# Designing a minibinder for a tail fiber assembly protein

Target, tail fiber assembly protein: MKNYIFCDQNDKYSPAVLNSFYRVADKADYEKAGTWPDKFVEVTDDEFAEFTGTAPVGKVLVSAAGKPEWIDIPAPTHDVLVSLAEQNRQSLIDSATRSISIIQLKLQAGRNLTDSEKQQLNVTLDYIDALDAIDAASAPDINWPTPPVV

Starting binder: SRTLLEQADDPLIAMWIEFVQFQQALRNARQAIPELAAKVAGGSGTRAELRRLVERYERRVEEARERFPGLDVDEAVAALDRQADEALEEFERQ

Predicted complex (target, then binder):
Amino acid sequence: MKNYIFCDQNDKYSPAVLNSFYRVADKADYEKAGTWPDKFVEVTDDEFAEFTGTAPVGKVLVSAAGKPEWIDIPAPTHDVLVSLAEQNRQSLIDSATRSISIIQLKLQAGRNLTDSEKQQLNVTLDYIDALDAIDAASAPDINWPTPPVV
Amino acid sequence: SRTLLEQADDPLIAMWIEFVQFQQALRNARQAIPELAAKVAGGSGTRAELRRLVERYERRVEEARERFPGLDVDEAVAALDRQADEALEEFERQ
């Protein structure tokens, strides 16, 4: 006997629940709640454990002809790549800005910087300038500058 | 080709793989929350267990939003929030 079912789209929920598994022994509970799916396929305990566990490296769960299946992670679209490039640029700028936050405080307090601190400041500002110059729309063809070593 | 993983030294590809992995981790919430909600409705689960599970996955969703603010996490969140709210409302009526 198969102990689980897989439902690619359960419209008993609003919004619909996608790619979900249900234990057959709990059917009465789901029926009382009004959420037992109308359309499903039966799956074994091994299939349930596989598809509800950690995905294999580089795979995503999809429904194929109503059945669970692992496929390779699809390539990102250009719009996704541009969005990620904008995010990466800003994340690197924010990280670089934080790396010199003590130097900024010293300057505000009117203290002198050491030669090492002046070098760190100038290298970090040059790095931020290179990041600001990146055109995210050119993703994935972006040459990311190397972060300064501190 | 078949290997985005071979391109993972590109930071954008690494970020994309990470985002997809967060979405797959939310798949467990899509499974676990409706299962526990049905048990609460049937009397074999507890509201406290359901609340703890919901809070765990809400934190994971918030982590994804912080990590990927430019990407759409909202569909997964809306499904989890509605399932949790419906289950808690039904439990309170009992």
């Amino acid at each position: 006997m198969k102990n689980y079912i897989f439902c690619d789209q359960n419209d008993k929920y609003s919004p619909a629940v996608l790619n979900s598994f249900y234990r057959v022994a709990d059917k009465a509970d789901y029926e009382k709640a009004g959420t037992w799916p109308d359309k499903f396929v039966e799956v074994t305990d091994d299939e349930f454990a596989e598809f509800t566990g950690t995905a294999p490296v580089g795979k995503v769960l999809v429904s194929a002809a109503g059945k669970p299946e692992w496929i390779d992670i699809p390539a990102p679209t250009h719009d996704v790549l541009v969005s990620l490039a904008e995010q990466n640029r800003q994340s690197l700028i924010d990280s670089a800005t934080r790396s010199i936050s003590i130097i900024q405080l010293k300057l505000q307090a009117g203290r002198n910087l050491t030669d090492s601190e002046k070098q760190q400041l100038n290298v970090t500002l040059d790095y931020i300038d290179a990041l600001d110059a990146i055109d995210a729309a050119s993703a994935p063809d972006i040459n990311w500058p190397t972060p300064p070593v501190v | 080709s078949r290997t985005l993983l071979e391109q993972a030294d590109d930071p954008l590809i690494a970020m994309w793989i990470e985002f997809v992995q967060f979405q797959q981790a939310l798949r467990n919430a899509r499974q676990a929350i409706p299962e526990l909600a049905a048990k609460v409705a049937g009397g074999s689960g507890t509201r406290a267990e359901l609340r703890r599970l919901v809070e765990r996955y809400e934190r994971r969703v918030e982590e994804a939003r912080e990590r990927f603010p430019g990407l759409d996490v909202d569909e997964a969140v809306a499904a989890l929030d509605r399932q949790a709210d419906e289950a808690l409302e039904e439990f309170e009526r009992q």

All structures and binding effects here are computed estimates that only experiments could confirm.

## Helix 1 and the binder's loops

Q: Binder Leu12 packs against the target's Leu81, Leu84, Ala85 and Trp144, and binder Met15 against Leu84, Gln87 and Asn88. Tighter or looser after Leu12→His/Met15→Trp?

A: Much looser, by prediction, and no reliable binding arrangement emerges. Polar histidine may suit this greasy patch poorly, or tryptophan may crowd it. The starting design remains the running best.

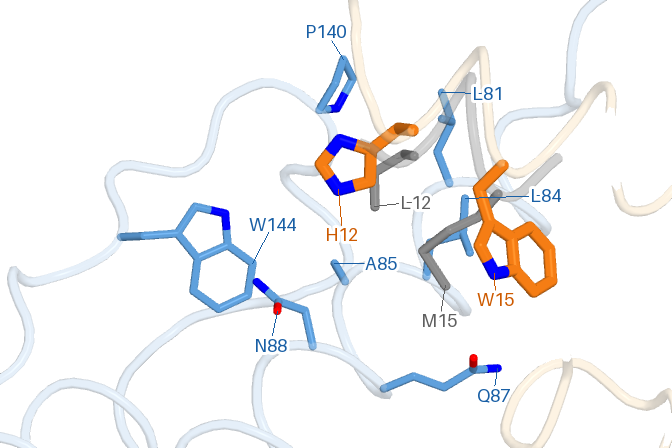
Leu12→His/Met15→Trp near target Leu81, Leu84, Asn88 and Trp144, with old side chains gray, new ones orange and target residues blue. Each close-up shows one of several predicted models, with close polar atoms joined by dashes; the discussion ignores those that don't recur across predictions.

Q: Binder Leu71, in a loop, rests on the target's Val80 and Leu84. How would binding shift with Leu12→Tyr/Leu71→Phe?

A: It would likely weaken greatly. Tyr12 hydrogen-bonds to target Trp144 but gives up Ala85, while Phe71 finds no lasting contact. Binder Pro11 also leaves Trp144, and Met15 leaves Asn88. Either ring may be too bulky here.

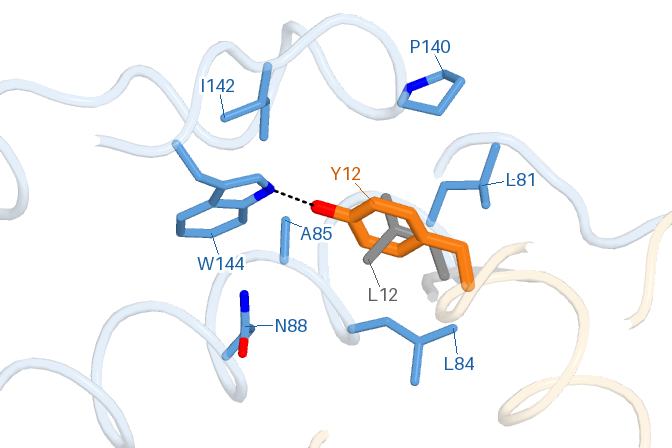
Leu12→Tyr beside target Leu81, Leu84, Ala85 and Trp144.

Q: Binder Gln24 touches the target's Val60 and hydrogen-bonds to the backbone of Leu61. If we swap in Gln24→Thr, does the binder hold on differently?

A: Not really, the prediction says. The shorter threonine only grazes target Ala55 and Val60, suggesting that the hydrogen bond contributes little. Gln24 stays.

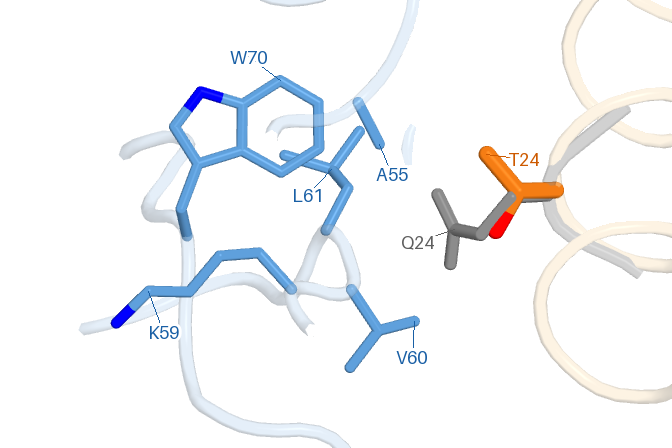
Gln24→Thr near target Ala55, Val60 and Leu61.

Q: Binder Leu4, in the opening loop, lies against the target's Ile73, Ala75 and Pro76. Arg67, in binder helix 2, hydrogen-bonds through its backbone to target Gln87. What happens to binding with Leu4→Arg/Arg67→Phe?

A: It likely goes down. Phe67 keeps the backbone bond, but Arg4 makes no stable contact. Binder Leu5 also loses target Val57 and Gly58, and binder Ala38 loses Tyr30. Putting a charge on a nonpolar patch is a plausible cause, though the substitutions are not tested separately.

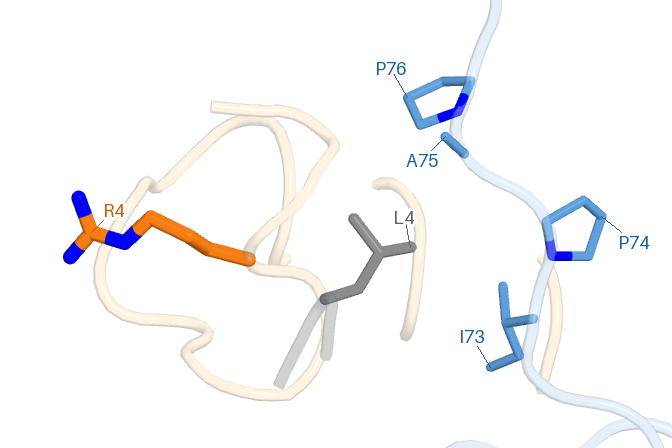
Leu4→Arg beside target Ile73, Ala75 and Pro76.

Q: Binder Trp16 covers the target's Ile73, Pro76 and Val80 and hydrogen-bonds to the backbone of Pro74, while binder Met15 lies on Leu84, Gln87 and Asn88. Tighter or looser after Met15→Ser/Trp16→Ile?

A: Far looser in the prediction, with no trustworthy placement on the target. Both side chains shrink, probably removing much buried surface, but this round cannot divide the blame.

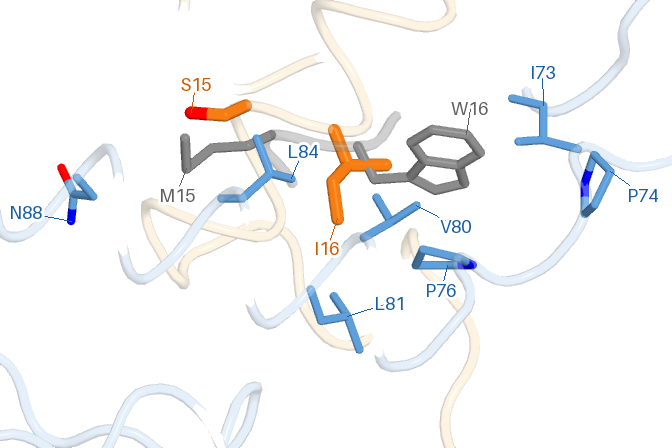
Met15→Ser/Trp16→Ile near target Ile73, Pro74, Pro76, Val80 and Leu84.

Q: Binder Arg27 hydrogen-bonds to the backbone of the target's Phe51 and leans on Leu61. How would binding shift with Arg27→Phe?

A: It would probably not shift. Phenylalanine cannot make that bond and merely brushes target Asn19 and Leu61, so the arginine's contacts seem dispensable. The running best is unchanged.

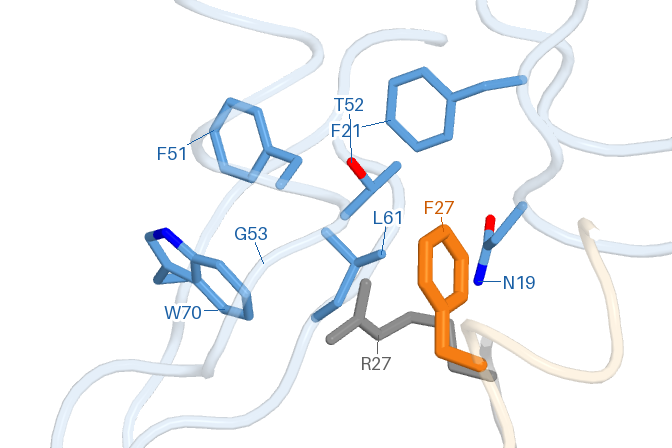
Arg27→Phe near target Asn19, Phe51 and Leu61.

Q: If we swap in Trp16→Ile alone, replacing the ring that lies on the target's Ile73, Pro76 and Val80, does the binder hold on differently?

A: Yes, it is predicted to lose hold badly, again without a dependable binding arrangement. This substitution is enough by itself. Isoleucine is hydrophobic too, so the site probably needs tryptophan's broad ring, its hydrogen bond to target Pro74, or both.

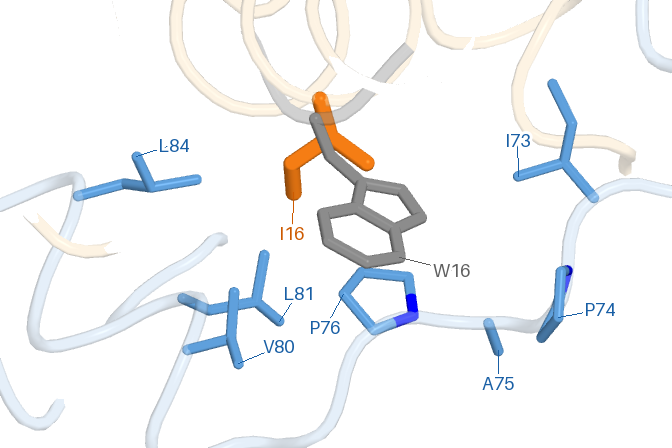
Trp16→Ile among target Ile73, Pro74, Pro76 and Val80.

## Side chains of helices 1 and 3

Q: Arg82, in binder helix 3, rests on the target's Ser14 and Pro15. What happens to binding with Arg82→Ala?

A: It likely stays put. Alanine scarcely reaches target Ser14, which suggests that the long side chain adds little. The substitution is not kept.

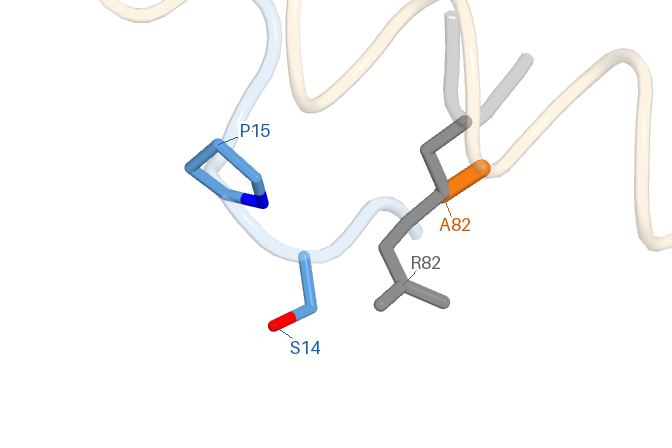
Arg82→Ala beside target Ser14 and Pro15.

Q: Binder Glu35, in helix 1, sits near the target's Asp26, and both are negatively charged. Tighter or looser after Glu35→Tyr?

A: Neither, really, by prediction. Tyrosine hydrogen-bonds to Asp26 and packs against target Tyr30, and binder Lys39 gains contact with Asp29. The contacts look better and do not explain the flat result. Glu35 stays.

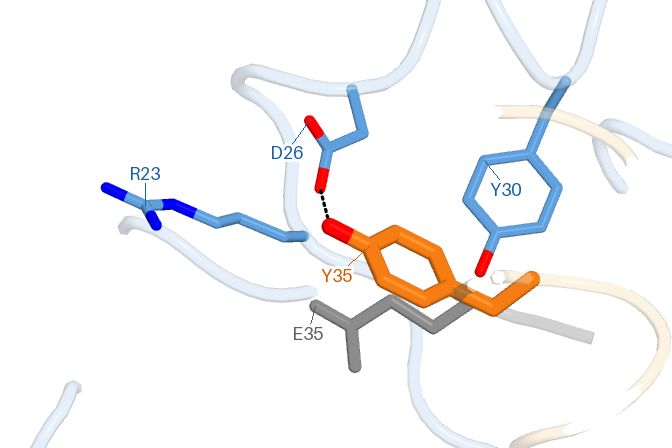
Glu35→Tyr near target Arg23, Asp26 and Tyr30.

Q: Binder Val20, one helical turn from Trp16, touches the target's Val60 and Ile73. How would binding shift with Val20→Ala?

A: It would probably hold steady. Alanine loses Val60 but keeps Ile73, so a small nonpolar group seems sufficient. With no gain, valine remains.

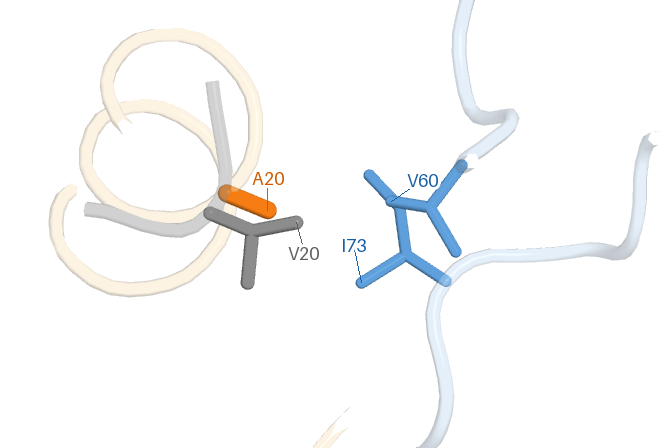
Val20→Ala beside target Val60 and Ile73.

Q: If we swap in Arg82→Trp, where the arginine meets the target's Ser14 and Pro15, does the binder hold on differently?

A: Not really; predicted binding is about the same. Tryptophan lies against target Tyr13 and Pro15. Small, charged and aromatic residues all fare alike, so this position appears permissive. The starting design is still the running best.

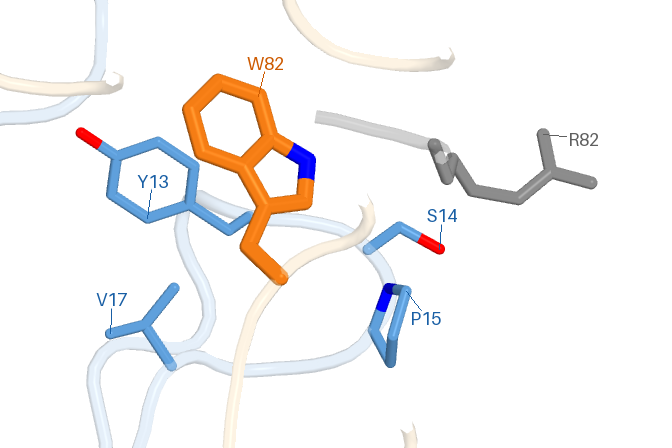
Arg82→Trp near target Tyr13, Ser14 and Pro15, with the old binder overlaid on the new pose.

## Helix 1, from position 12 to position 34

Q: Binder Leu12 occupies the patch formed by the target's Leu81, Leu84, Ala85 and Trp144. What happens to binding with Leu12→Met?

A: It likely goes up, and this becomes the running best. Methionine keeps Leu84 and Ala85 and trades Leu81 and Trp144 for target Ala139, Pro140 and Ile142. Its flexible, unbranched chain may reach nonpolar surface that branched leucine and the stiff histidine and tyrosine rings fit less well.

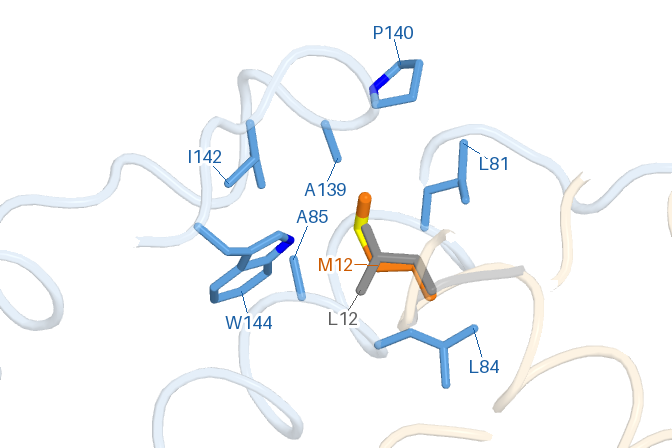
Leu12→Met among target Leu84, Ala85, Ala139, Pro140 and Ile142.

Q: In the Met12 design, binder Gln31 touches the target's Ser20 and Phe21 and hydrogen-bonds to the Phe21 backbone. Tighter or looser after Gln31→Asn?

A: Looser, by prediction, so it is dropped. Asparagine, one carbon shorter, keeps only Ser20. Elsewhere, binder Gln24 gains target Val60 and Gly70 gains a backbone bond to Gln87, while Leu71 loses Val80. In this design, those gains apparently fail to offset the losses.

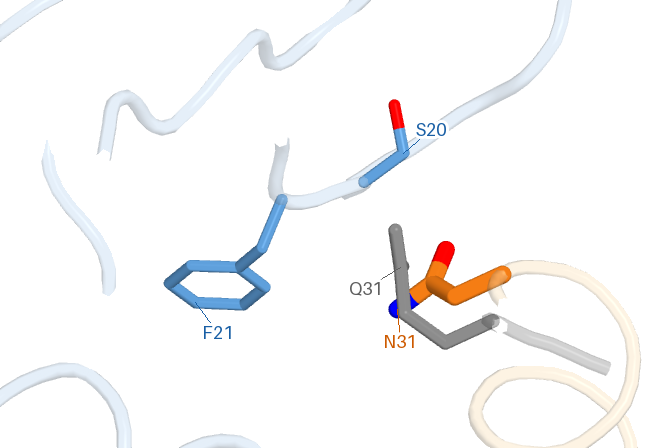
Gln31→Asn beside target Ser20 and Phe21.

Q: Binder Phe19 has no consistent contact with the target. How would binding shift with Phe19→Gln?

A: It would likely weaken, so Phe19 stays. Glutamine just grazes target Leu84. Binder Trp16 and Gln24 gain contacts, but Ala41 loses target Ala33, Leu71 loses Val80, and Arg67 loses its bond to Gln87. The phenylalanine may support the binder's own fold and so position other residues.

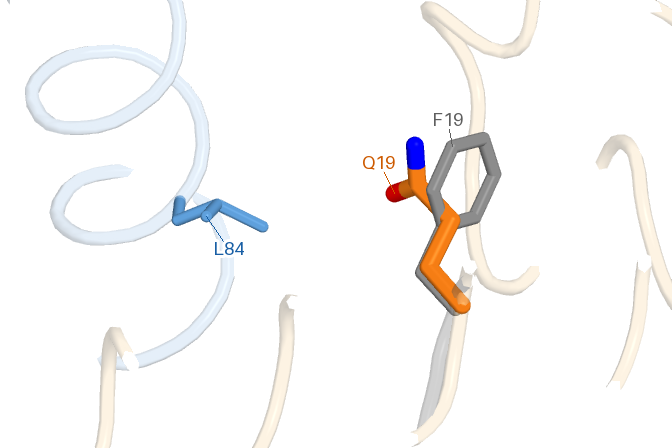
Phe19→Gln near target Leu84.

Q: Binder Gln21 makes no lasting target contact, and binder Pro34 only skims the target's Tyr13 and Tyr30. If we swap in Gln21→Glu/Pro34→Leu, does the binder hold on differently?

A: Yes, it is predicted to hold on better, and both substitutions join Met12 in the running best. Glu21 hardly touches target Gly58, while Leu34 packs against Tyr13 and Val17. Binder Gln24, Arg82 and Gln83 gain target Val60, Pro15 and Val17, respectively. Leucine adds nonpolar surface and may steady the helix by replacing proline, but neither substitution can be credited alone.

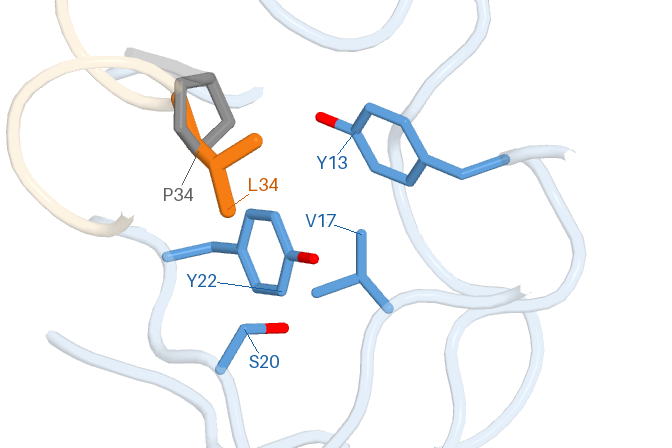
Pro34→Leu near target Tyr13 and Val17.

Q: With Glu21 and Leu34 in place, binder Gln31 still touches the target's Phe21 and bonds to its backbone. What happens to binding with Gln31→Asn now?

A: It likely goes up, and the substitution is kept. Asn31 has no steady target contact. Binder Arg27 leaves target Leu61, and Asn28 and Arg30 lose bonds to the backbones of Gly53 and Leu18, while Gln83 gains one to the backbone of Ala16. These contacts do not readily explain the gain. The reversal from the earlier round suggests that the effect depends on the surrounding sequence.

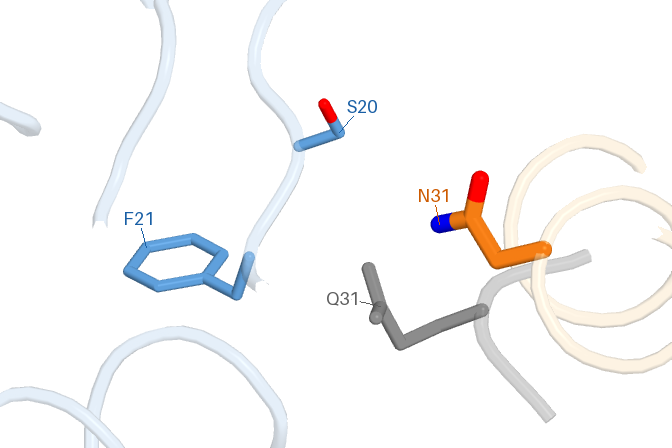
Gln31→Asn in the Leu34 design, near target Ser20 and Phe21.

## The interface as a whole

The best design overall carries Leu12→Met/Gln21→Glu/Gln31→Asn/Pro34→Leu. It is predicted to bind far better than the start, with a confidently modelled interface.

Final binder: SRTLLEQADDPMIAMWIEFVEFQQALRNARNAILELAAKVAGGSGTRAELRRLVERYERRVEEARERFPGLDVDEAVAALDRQADEALEEFERQ

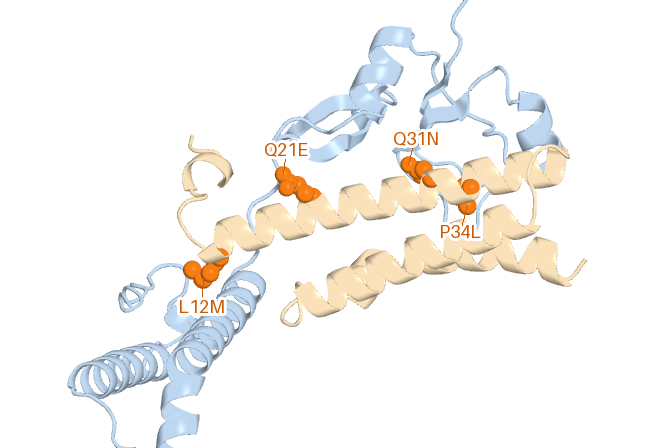
The final complex, with the target pale blue, the binder pale orange and side chains that differ from the start as orange spheres.

The predictions favor a hydrophobic anchor on binder helix 1: tryptophan at 16, against the target's Pro76 and Val80 and bonded to the Pro74 backbone, and flexible methionine at 12, reaching Ala139, Pro140 and Ile142. They also favor keeping Phe19, probably as internal support. Leu4, Met15 and Leu71 supply further nonpolar packing, although they are only ever changed in pairs with other residues.

Farther along the helix, Leu34 against target Tyr13 is favored together with Glu21, and Asn31 is favored only in their company. Binder positions 20, 24, 27, 35 and 82 tolerate the substitutions tried, without predicted gain.

The predictions argue against shrinking Trp16 or making position 19 polar and, less certainly, against rings at 12, 15 or 71 and a charge at 4.